User: The target is an antibiotic biosynthesis monooxygenase from Legionella busanensis: MTLLHISLRDRRQSLILLTLSLTRGKRVNYPRLIFNESVREGNFMSKPYTVIVILEAKLGKESELESALKAVVEPSRLEKTCLEYRLHKSIENPAQFILFENWESREKHQEHFEKSYIIELGRKLESLLNKPYQAIFASELP

The starting nanobody is: QVQLVESGGGLVQAEGSLRLSCLVSGDISDIYGMGWYRQAPGKQREFVARIIYTGSITYADSVRGRFTISKDNSKKTLYLQMGSLQPEDTAVYYCRLQSSDDYWGQGTQVTVSS

Where do they meet?

Reply: The nanobody covers the target's helical E74, R77 and L78, the following loop around K80, and strand residues L83 and E84. It also reaches target E104, the M45–P48 loop and the Y30–F35 stretch. Numbering is sequential along each chain, not by an antibody scheme. Every structure and outcome here is a computed prediction, plausible but untested.

User: What does S29Q/I31W do in CDR1?

Reply: It ranks higher and becomes the parent, the design that new substitutions build on. Binder I31 rests against target L33 and F35, whereas W31 only grazes target M45. Q29 loses serine's faint contacts with target R32 and N36. Binder Y53 also leaves target L33, and binder R64 nears the like-charged target R86. These contacts don't explain the gain.

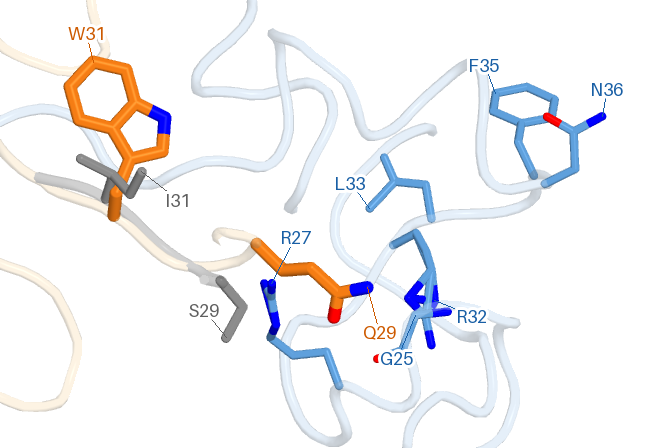
S29Q/I31W near target R32, L33 and F35, with old side chains gray, new ones orange and target residues blue. Here and below, any dashes link polar atoms that lie close in one sampled model; the text goes by what most predictions agree on, which may be fewer bonds.

User: And Q98L/D102S in CDR3?

Reply: This design ranks far lower, with no reliable pose, so the parent stays. Binder Q98 hydrogen-bonds to the backbone of target K80 and C82, which a leucine side chain cannot do. Serine also removes the charge of binder D102, which lies against target K80. Either loss could matter.

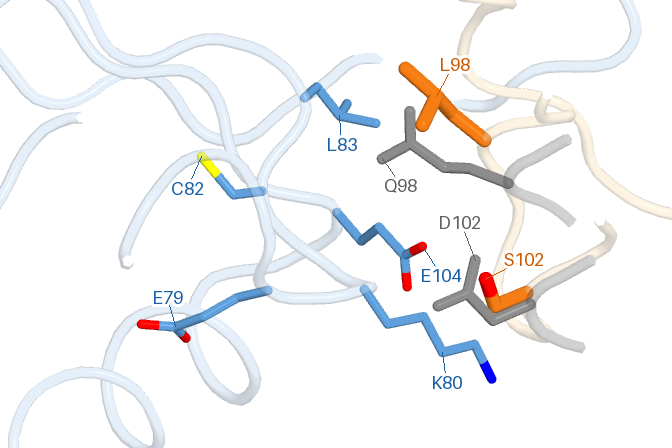
Q98L/D102S beside target K80 and C82.

User: What about Y53F/T58Y in CDR2?

Reply: It ranks far lower, and its placement is uncertain. Binder Y53 lies against target M45, S46 and P48 and hydrogen-bonds to the S46 backbone. Phenylalanine keeps the ring but lacks the hydroxyl. Meanwhile, tyrosine adds bulk where binder T58 touches target E84.

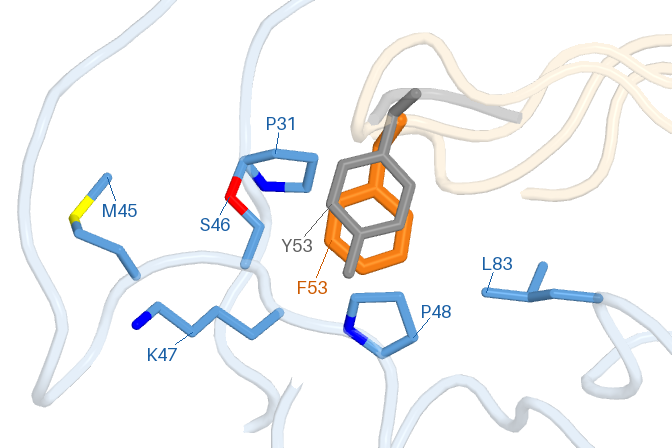
Y53F beside target M45, S46 and P48.

User: How does D30E/I52W fare?

Reply: Far lower than the parent, without a dependable pose. Binder D30 has no lasting target contact in the parent, but I52 sits against target L83. Tryptophan may be too large there, though it is not tested alone.

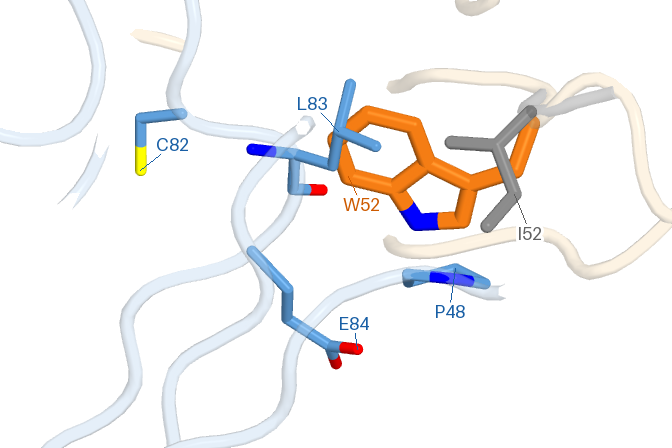
I52W with target P48, L83 and E84.

User: Suppose the design is D30H/Y32W/I52V/Y53G.

Reply: It ranks far lower and finds no clear position. Binder Y32 touches target L83 and E104, and tryptophan enlarges it. Valine shortens binder I52 beside target L83, while glycine removes the whole Y53 side chain from the target's S46 loop. The individual effects can't be separated.

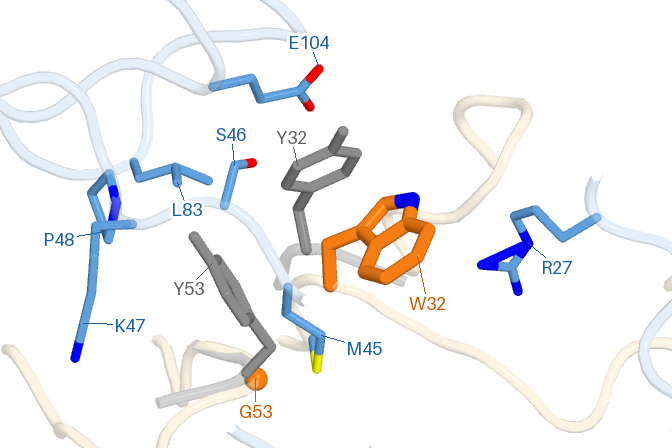
Y32W and Y53G near target S46, L83 and E104.

User: What happens with D30Q/Q98E/S99F/D102F?

Reply: The ranking is far lower, with no trustworthy pose. Three substitutions fall on binder residues that meet target K80. Glutamate lacks the amide donor of Q98, so it probably suits backbone carbonyls poorly. S99 bonds through its backbone, but phenylalanines there and at 102 may crowd this polar spot.

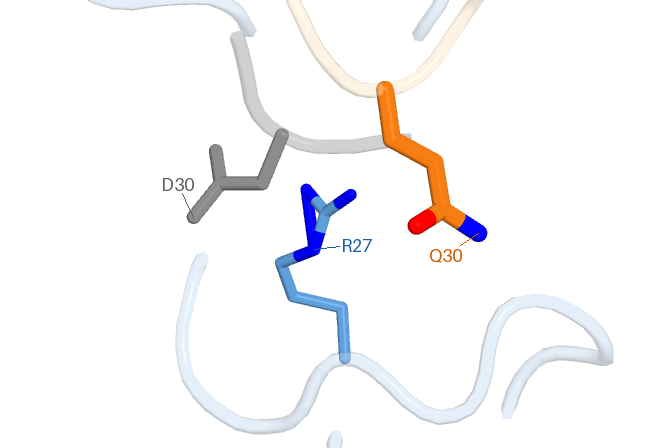
D30Q near target R27.

User: And Q29S/Y53F?

Reply: Against the parent it ranks far lower, and the pose is unresolved. Binder Q29 has no steady partner, which casts suspicion on losing the Y53 hydroxyl near target S46. Still, reverting position 29 could contribute.

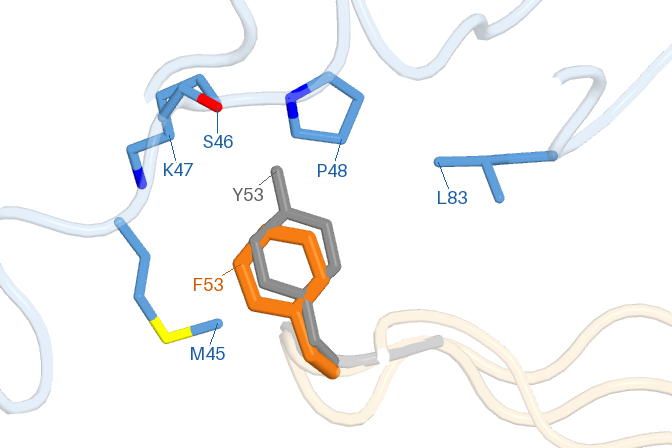
Y53F next to target S46, K47 and P48.

User: What does R50P/Y53W do in CDR2?

Reply: It ranks far lower, and the nanobody docks differently. In the parent, binder R50 lies along target L83 and hydrogen-bonds to its backbone. Proline cannot donate that bond and may distort the binder's strand. P50 instead touches target P132, while W53 trades the S46 loop for target F113 and I118.

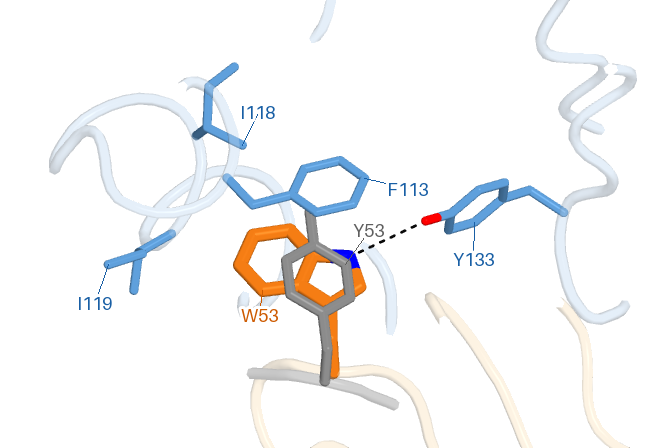
Y53W with target F113 and I118.

User: How about Q29S/W31F/Q98R/S100R?

Reply: This one ranks far lower and has no settled pose. The two CDR1 positions have little target contact to lose. Binder Q98 and S100, however, both hydrogen-bond to target K80, and two long, positive arginines may be unwelcome beside that lysine.

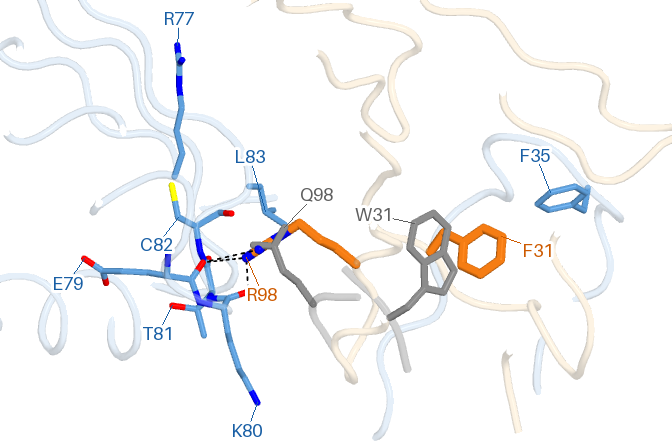
Q98R and W31F with target F35, K80 and C82.

User: And T58Y/D102T?

Reply: The pair ranks far lower, with no convincing placement. Binder T58 against target E84 becomes a large ring, and binder D102 against target K80 loses its negative charge. Crowding or lost attraction could each be responsible.

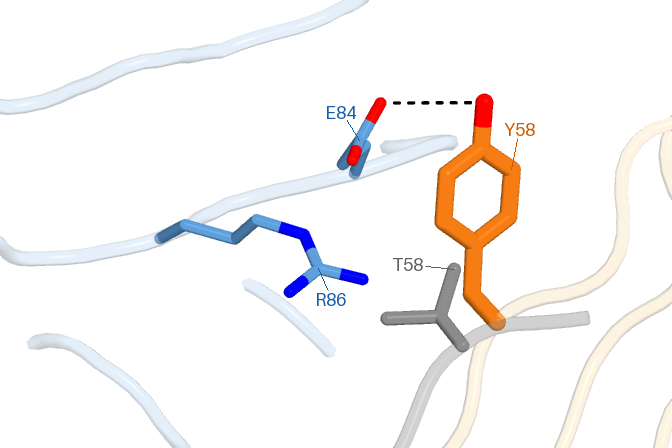
T58Y beside target E84 and R86.

User: What comes of Y32Q/T54R?

Reply: A far lower rank, and no pose to rely on. Glutamine replaces the binder ring that touches target L83 and E104. Arginine puts a long, charged chain where the compact binder T54 meets target P48, possibly a poor fit next to target K47.

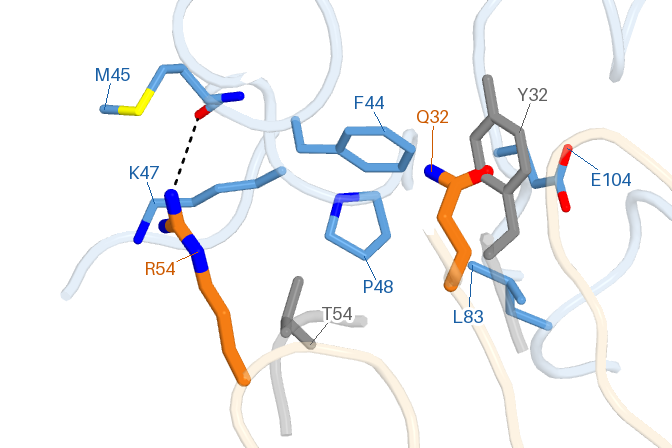
Y32Q/T54R near target K47, P48, L83 and E104.

User: What about S100D/D102G?

Reply: It also ranks far lower, its position uncertain. Binder S100 bonds to target K80 through its backbone, and D102 rests against the same lysine. Moving the acid to position 100 and adding a flexible glycine may unsettle CDR3.

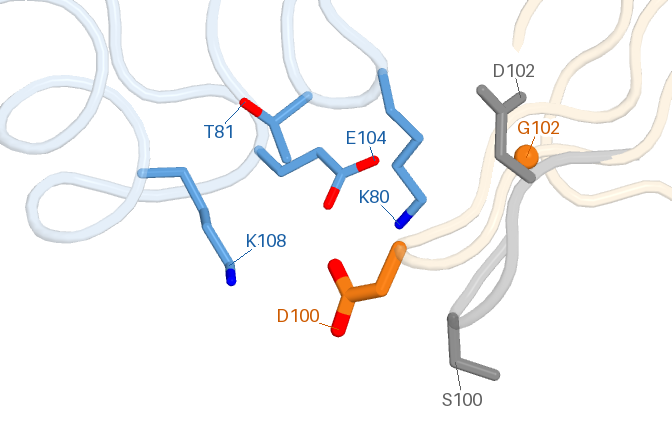
S100D/D102G near target K80 and T81.

User: And Q29S/T58Y/S100G/D102T?

Reply: Far lower, with no well-defined pose. It repeats T58Y/D102T beside target E84 and K80. Restoring binder S29 and putting glycine in place of S100, another partner of target K80, does not rescue that pair.

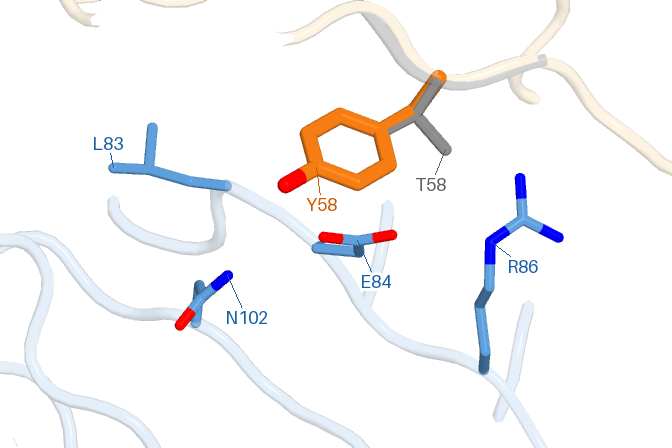
T58Y with target L83, E84 and R86.

User: How does Q29K/Y32S/T58D/S100T fare?

Reply: It ranks higher and becomes the new parent. Binder S32 gives up tyrosine's contact with target L83 but hydrogen-bonds to target E104, a natural partner for a hydroxyl. Binder R96 gains a bond to the target R77 backbone, and binder W104 gains contact with target L78.

K29 still has no steady partner. T100 only brushes target K80, losing serine's backbone bond, and D58 puts a negative charge against target E84. The new bonds may outweigh these costs, but no single substitution can be credited.

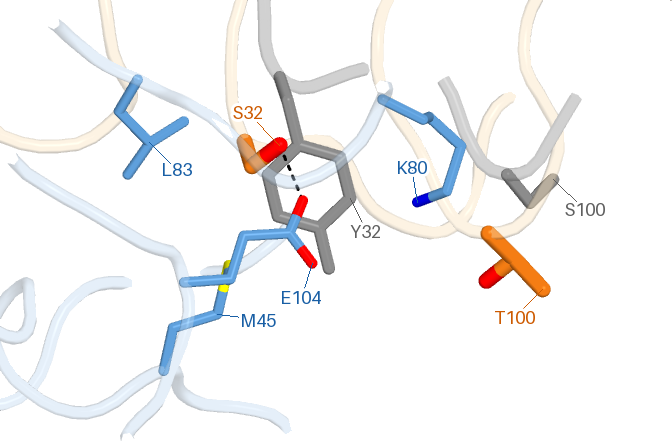
Y32S and S100T with target K80, L83 and E104.

User: What about K29Q/Y53K/Q98L/S99W?

Reply: It ranks far lower than the new parent and lacks a reliable pose. Lysine replaces the binder ring against target S46 and P48, and leucine removes the Q98 amide by the target K80 and C82 backbone. Tryptophan adds bulk at binder S99, also bonded to target K80. Several anchors are probably disturbed together.

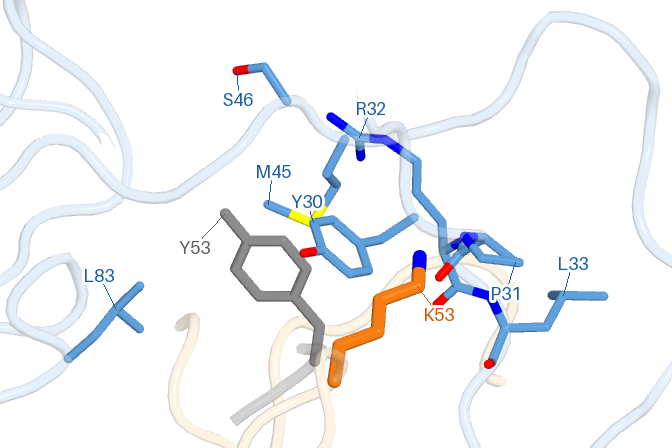
Y53K near target M45 and S46.

User: Which design is best overall, and what does this target want?

Reply: The best carries S29K/I31W/Y32S/T58D/S100T relative to the start. It ranks far higher than the start, with a confidently predicted interface: QVQLVESGGGLVQAEGSLRLSCLVSGDIKDWSGMGWYRQAPGKQREFVARIIYTGSIDYADSVRGRFTISKDNSKKTLYLQMGSLQPEDTAVYYCRLQSTDDYWGQGTQVTVSS

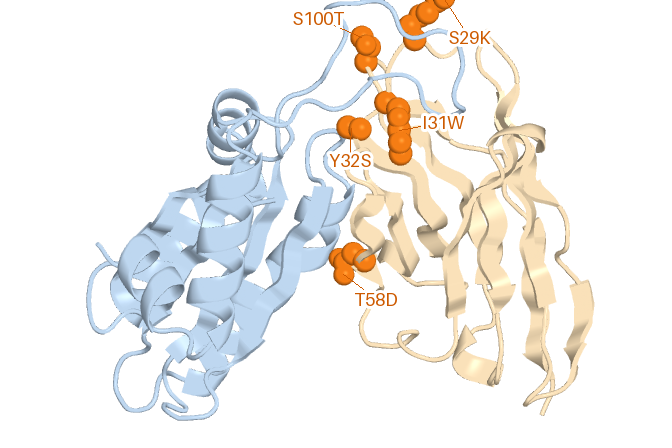
The whole final complex, with the target pale blue, the binder pale orange and side chains that differ from the start as orange spheres.

The predictions favor hydrogen bonds to the target's exposed backbone: binder Y37 and R96 to target R77, R96 to L78, Q98 to K80 and C82, R50 to L83, and Y53 to S46. They also favor keeping binder F47 against target R77, W104 against L78, I52 against L83 and D102 against K80. Small polar side chains appear to suit binder 32, facing target E104, and binder 54, 58, 99 and 100.

They disfavor designs that replace binder Y53, Q98 or D102, or add bulk at 52, 58 or 99, although each of those substitutions comes with others. Like charges remain between binder E46, D58 and R64 and target E74, E84 and R86 respectively, and appear tolerated, with no evidence that they help.